User: A minibinder covers a patch of helices and adjoining loops on Protein CBR-MIF-4 from Caenorhabditis. How does it sit on that surface?

Target: MQIVRIQTNIRAADVPEKLEQDVSYGLSVVMEMPSDKFVVIVEPAVRIRIGFEAKETTVAVVQFQTTRPSPRTENDIYAKKLTSILCDQLKLDSSRIFISFDFRDAKSFATQGKTIASLYE

Starting binder: GVEELKARMYRVADRIRAYIDQAREGSLSEETIERARRAMRRYYEAQNDYRFSGGDPDRRRELEDAARELVREFRRIKREAES

Predicted structure:
């Protein structure tokens, strides 16, 4: 089970309506799991600035939470795919996209009123 | 039905990943691993396309074809891992 939170200073009107769907589709394929295992949150018009860059310089920050442990090499694959989707859909250069990978134990993540650990025992 | 197929393929994919993760040195060839991963990715592409089409019959046929390929690759990796 994955929660993908995407924050950007891009205006809401400039974020494609299908962004959440495209993220779920792409990650589903490279992670080899159903797309309904992904919850995607898009937060446009967030105040974000890197250092002393101009305030309008666009950027996206991603928090990628998953209950599947993955080594660096798998995270590189996921990062490459997610970056490609965001570059295409948000018209960003890859240098403007920052991704944090956060592992969450299955006992610390819940849906349907149960932990992920309980659902798959 | 399609929901039963999806549940079966989820279990098949999970078992393939387990074989890959638990493989001893030399027990699985790189080719076998790559074929299995390709089959899983093709399957989830087909499942996504079927879902987003609203149940299109051509997409259903593609999903069933991808599922058969995935089962074939599961049998191959299982044989090699257990030999």
């Amino acid at each position: 089970m994955q929660i993908v939170r995407i924050q950007t200073n891009i205006r809401a009107a400039d974020v494609p309506e299908k962004l959440e769907q495209d993220v779920s589709y792409g990650l589903s394929v490279v992670m080899e799991m159903p797309s309904d295992k992904f919850v995607v949150i898009v937060e446009p018009a967030v105040r974000i600035r890197i250092g002393f860059e101009a305030k309008e310089t666009t950027v996206a920050v991603v928090q990628f939470q998953t209950t599947r442990p993955s080594p660096r090499t798998e995270n590189d694959i996921y990062a490459k795919k997610l970056t490609s989707i965001l570059c295409d859909q948000l018209k960003l250069d890859s240098s403007r996209i920052f991704i944090s990978f956060d592992f969450r134990d299955a006992k610390s993540f819940a849906t349907q009123g149960k932990t992920i650990a309980s659902l798959y025992e | 039905g399609v929901e039963e197929l999806k549940a079966r393929m989820y279990r098949v994919a999970d078992r393939i990943r387990a074989y890959i993760d638990q493989a001893r040195e030399g027990s699985l060839s790189e080719e076998t691993i790559e074929r299995a991963r390709r089959a899983m990715r093709r399957y989830y592409e087909a499942q996504n396309d079927y879902r987003f089409s609203g149940g299109d019959p051509d997409r259903r046929r593609e999903l069933e074809d991808a599922a058969r390929e995935l089962v074939r690759e599961f049998r191959r990796i299982k044989r090699e891992a257990e030999s």

Reply: The binder's second helix runs along target Q21, Y25, S28 and V29 and over the loop from E32 to P34. Its first helix reaches target P34 and K37 and approaches R68 and E74. The structures are modelled, and every effect on binding is a computed judgement of the interface rather than a measurement.

User: Taking this as the template, the best design so far, what does E34R do?

Reply: The candidate is about as good a predicted binder, so the template stays. The mutation reverses a charge on the second helix, but neither side chain keeps contact with the target.

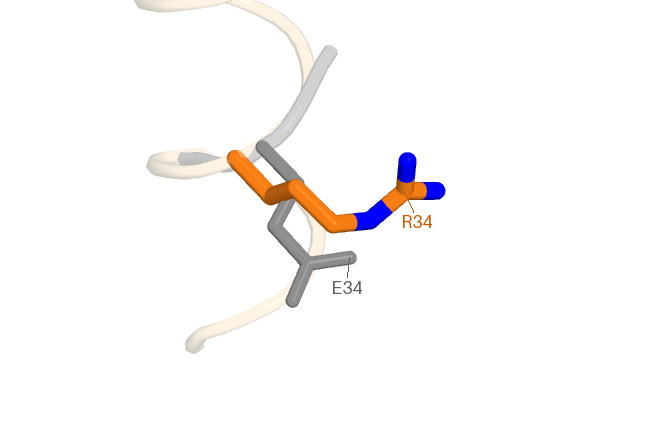
Binder mutation E34R, with the old side chain gray and the new one orange; target residues, blue in close-ups, are too distant to appear here. Each close-up shows one of several predicted models, with close polar atoms joined by dashes; a bond that most other predictions lack is treated as absent in the text.

User: What about Y44D/R51K?

Reply: This is a far poorer predicted binder and is dropped. On the template's second helix, Y44 rests against target E32, M33 and P34, while R51 hydrogen-bonds to target S35. The candidate cannot be placed reliably. Replacing a broad ring with a negative charge beside target E32 is a plausible cause, though the two mutations are not separated.

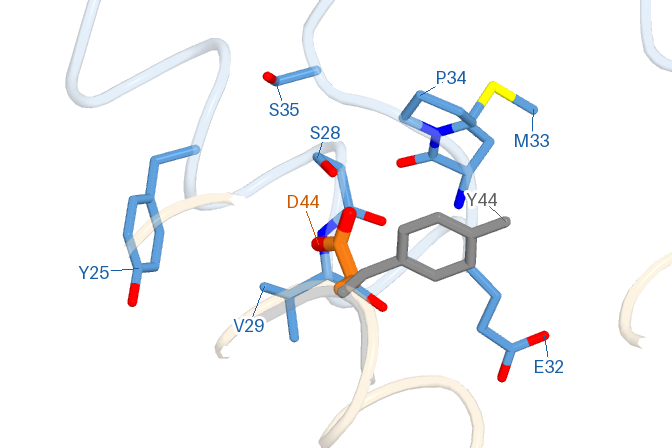
Y44D laid onto the template's pose, near target E32, M33 and P34.

User: And F52L?

Reply: It gives a better predicted binder and becomes the template. Binder F52, on the second helix, lies against target Q21 and Y25, which the smaller leucine only grazes. Binder N48 gains a hydrogen bond to the backbone of target Y25, while binder D49 loses its bond to Y25 and binder E45 leaves target V29. Less bulk may let the helix settle differently, but the contacts do not clearly explain the gain.

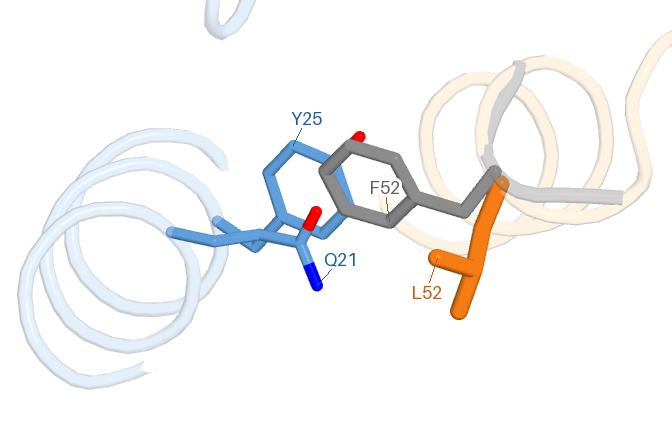
F52L beside target Q21 and Y25.

User: How does R41F fare?

Reply: It is a much poorer predicted binder, so arginine stays. From the second helix, R41 presses against target V29 and E32 and forms a salt bridge with E32. Phenylalanine cannot pair with that charge, which may be why no dependable binding position emerges.

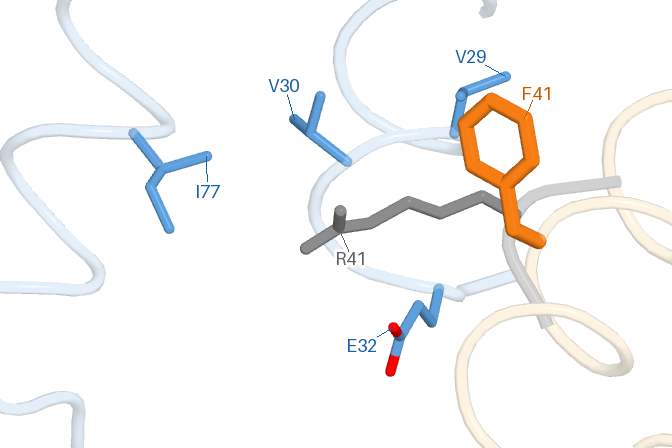
R41F with target V29, V30, E32 and I77.

User: What happens with R17D/N48Y?

Reply: The pair makes a far poorer predicted binder and is not kept. In the template, first-helix R17 forms salt bridges with target E32 and E74, and second-helix N48 hydrogen-bonds to target S28, S35 and the Y25 backbone. The candidate's placement is uncertain. Aspartate could repel those acids, and tyrosine could crowd a site suited to a small amide.

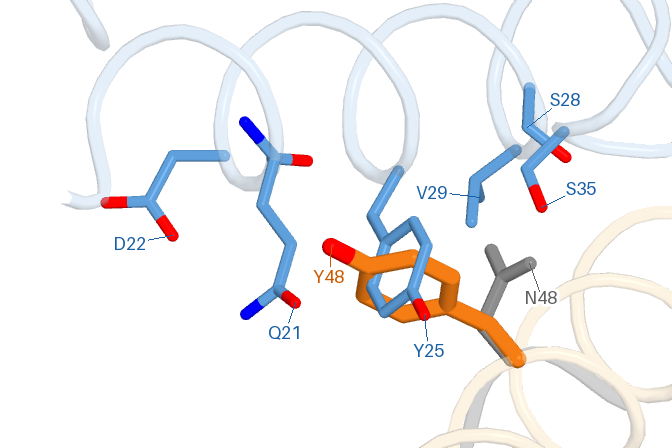
N48Y laid onto the template's pose, near target Y25, S28 and S35.

User: What does M40A/R51K do?

Reply: This candidate is a better predicted binder, and both mutations join F52L in the template. On the second helix, A40 still touches target E32 as methionine did, while K51 gives up arginine's hydrogen bond and only brushes target S35 and D36. Binder D49 regains its hydrogen bond to target Y25 and binder L52 settles against target Q21, although binder N48 loses its backbone bond. Neither mutation can take sole credit. Since K51 is tolerated here, Y44D looks the likelier cause of the earlier loss.

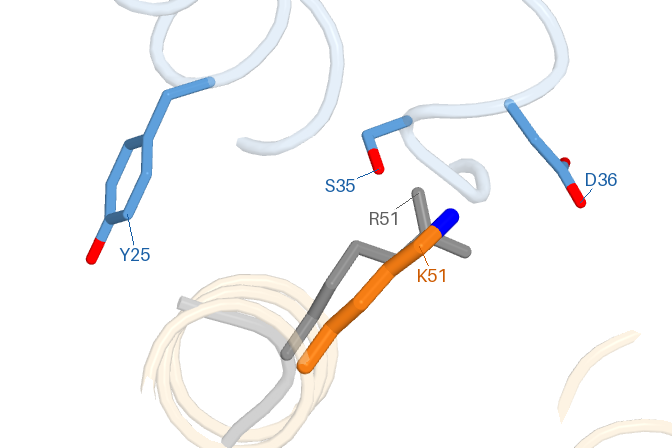
R51K near target Y25, S35 and D36.

User: And R59K?

Reply: Predicted binding is about the same, and the template is unchanged. This third-helix position keeps its positive charge and has no lasting target contact with either residue.

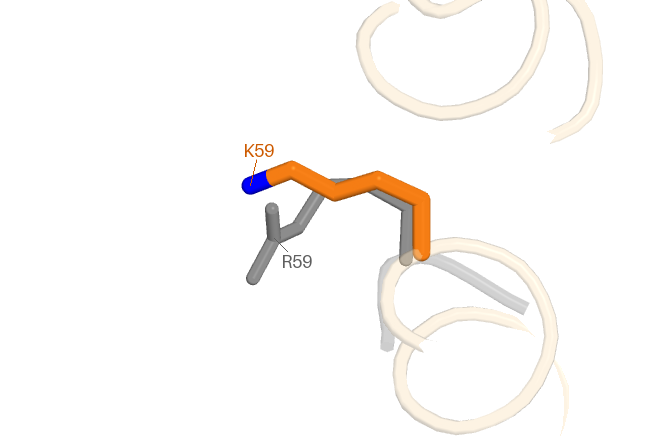
R59K, with no target residue near enough to draw.

User: What about Y44R?

Reply: The result is a far poorer predicted binder with no reliable placement, so tyrosine stays. Arginine might seem a good partner for target E32, but it removes the ring lying across E32, M33 and P34. Together with the aspartate candidate, this suggests that the loop favors an aromatic surface over either charge.

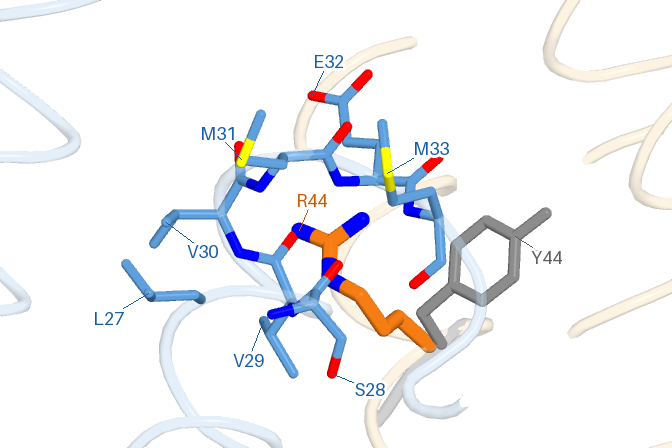
Y44R laid onto the template's pose, near target S28, V29, E32 and M33.

User: How does Y44F/L52R compare?

Reply: It is a poorer predicted binder and is set aside. Binder F44 keeps tyrosine's contacts with the target loop, whereas R52 retains leucine's contact with target Y25 but loses Q21. Binder D49 also lets go of Y25, while binder N48 and K51 gain hydrogen bonds to the target's Y25 backbone and S35, respectively. The losses cluster near position 52, but a cost from removing tyrosine's hydroxyl cannot be excluded.

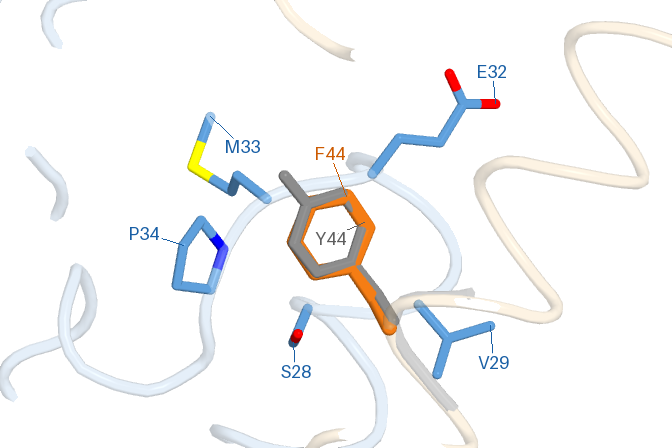
Y44F with target S28, V29, E32, M33 and P34.

User: What comes of R24P/R79A?

Reply: It is neither a better nor a poorer predicted binder to any clear degree, so the template stands. Binder position 24 is in a loop and 79 in the third helix, and neither engages the target before or after. Binder Y10 picks up a contact with target M33, without evident benefit.

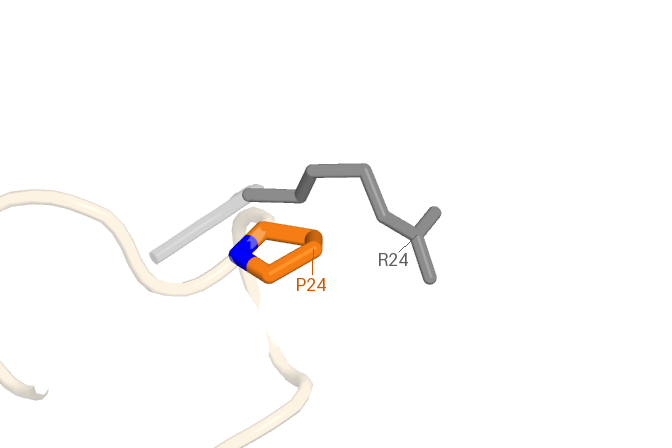
R24P, with no target residue within drawing range.

User: And E4R?

Reply: The candidate is a comparable predicted binder and is not adopted. This charge reversal falls on the first helix, at a position where neither residue holds a target contact.

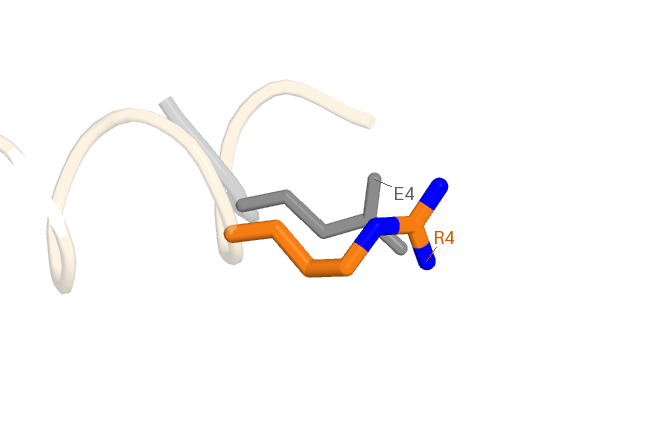
E4R, with no target residue close enough to show.

User: What does R79A/E80A do?

Reply: Predicted binding hardly moves, and the template stays. Neither these charged third-helix residues nor the alanines replacing them make stable target contacts, which probably explains the indifference.

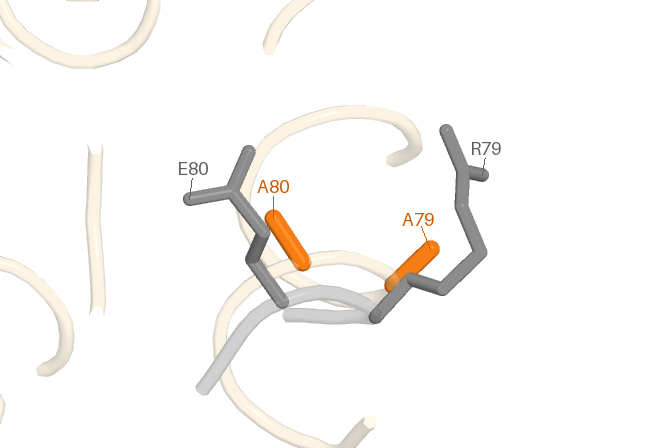
R79A/E80A, with no target residue near enough to appear.

User: What about A13K/L52S?

Reply: That is a much poorer predicted binder, and it is discarded. First-helix A13 grazes target E32, but lysine finds no lasting partner despite its opposite charge. Binder S52 keeps leucine's contact with target Y25 and loses Q21, and binder R17 loses its salt bridge to target E74. Lysine may disturb R17, one helical turn away, or serine may offer too little nonpolar surface.

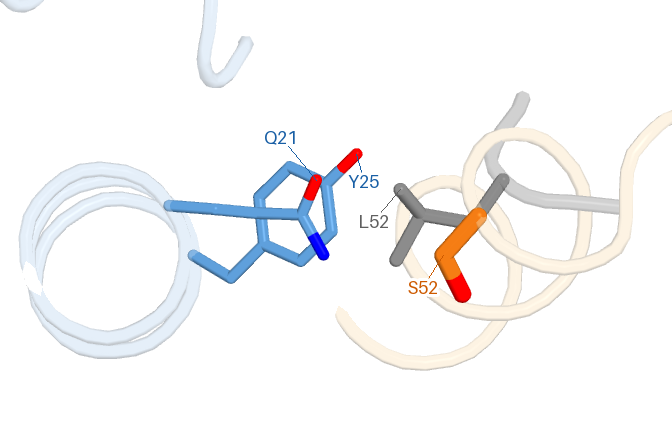
L52S beside target Q21 and Y25.

User: How does R17M fare?

Reply: It makes a far poorer predicted binder, so R17 remains. In the template, this arginine lies against target R68, despite their like charges, and forms a salt bridge with target E74. Methionine touches target R68 and R72 but cannot form that bridge. Binder R37 loses its own bridge to E74 too, while binder K51 gains a hydrogen bond to target S35. Pairing with E74 appears to matter more than relieving repulsion near R68.

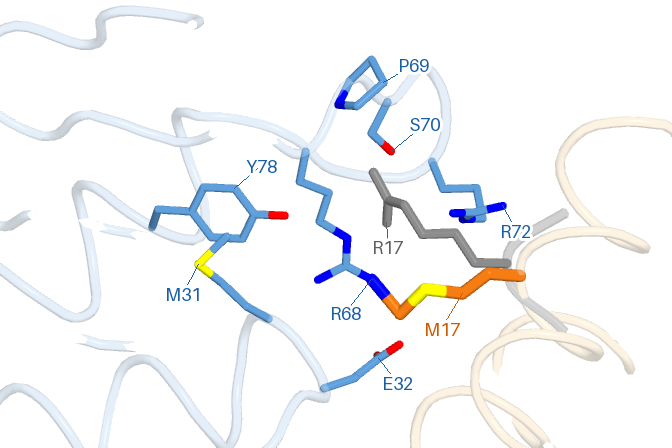
R17M among target E32, R68, P69, R72 and Y78.

User: And R17D/E45D?

Reply: This too is a far poorer predicted binder, with no trustworthy placement, and it is dropped. Aspartate at binder position 17 would face target E74 with a like charge. On the second helix, shortening E45 could also weaken its contacts with target Y25 and V29, though its share of the loss is unknown.

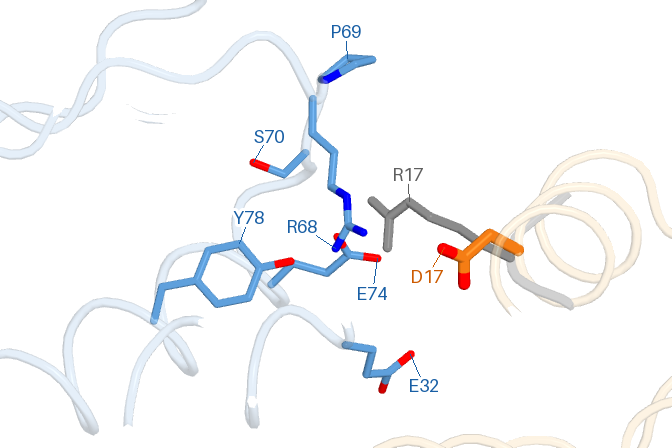
R17D laid onto the template's pose, near target E32, R68 and E74.

User: What happens with R17Y/D49P?

Reply: The candidate is a much poorer predicted binder, and the template holds. Its position on the target is unresolved, so the reasons are inferred. Tyrosine cannot replace R17's salt bridge to target E74. Proline would remove D49's hydrogen bond to target Y25 and could distort the binder's second helix.

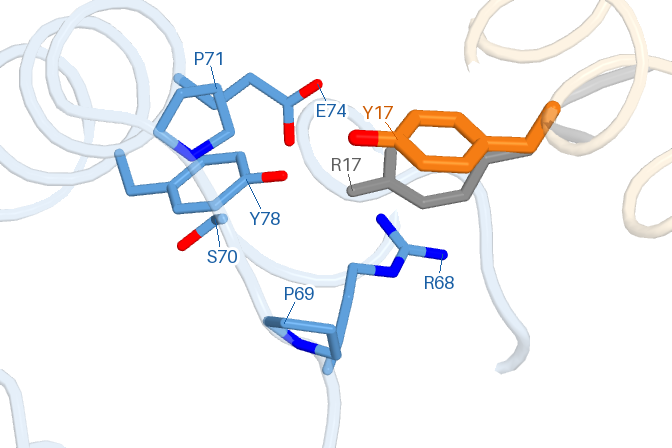
R17Y laid onto the template's pose, near target R68, P69, E74 and Y78.

User: Which design is best overall?

Reply: The one carrying M40A/R51K/F52L, a far better predicted binder than the start, with a confidently modelled interface.

Its sequence: GVEELKARMYRVADRIRAYIDQAREGSLSEETIERARRAARRYYEAQNDYKLSGGDPDRRRELEDAARELVREFRRIKREAES

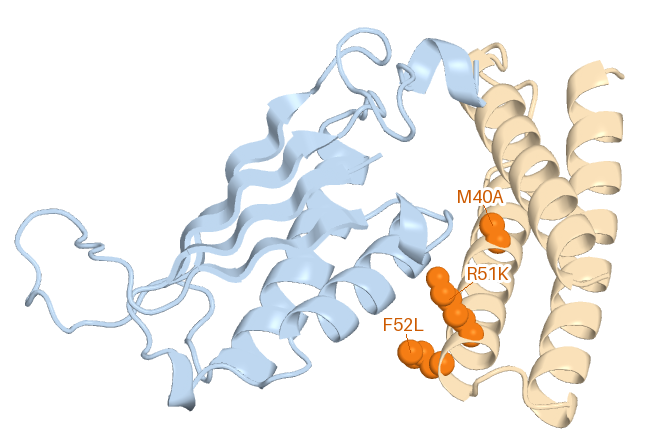
The final complex, with the target pale blue, the binder pale orange and the side chains of M40A/R51K/F52L as orange spheres.

User: So what does this target want from a binder?

Reply: The predictions favor positive side chains facing the target's acids: binder R17 with E74, R41 with E32, and R37 with both. They favor an aromatic ring at binder position 44 across the target's E32 to P34 loop, with binder Y10 alongside at P34 and K37. Around target Y25, the best design keeps the compact hydrogen-bonding residues N48 and D49, though neither is changed in isolation.

At binder position 52, leucine is preferred to phenylalanine, and candidates containing arginine or serine fare worse, suggesting a medium-sized nonpolar side chain. Binder A40 and K51 are favored as a pair. The predictions argue against removing the positive charge at binder positions 17 or 41, placing a charge at 44, and, less certainly, introducing bulk at 48 or proline at 49. The mutations tried away from the interface make little predicted difference.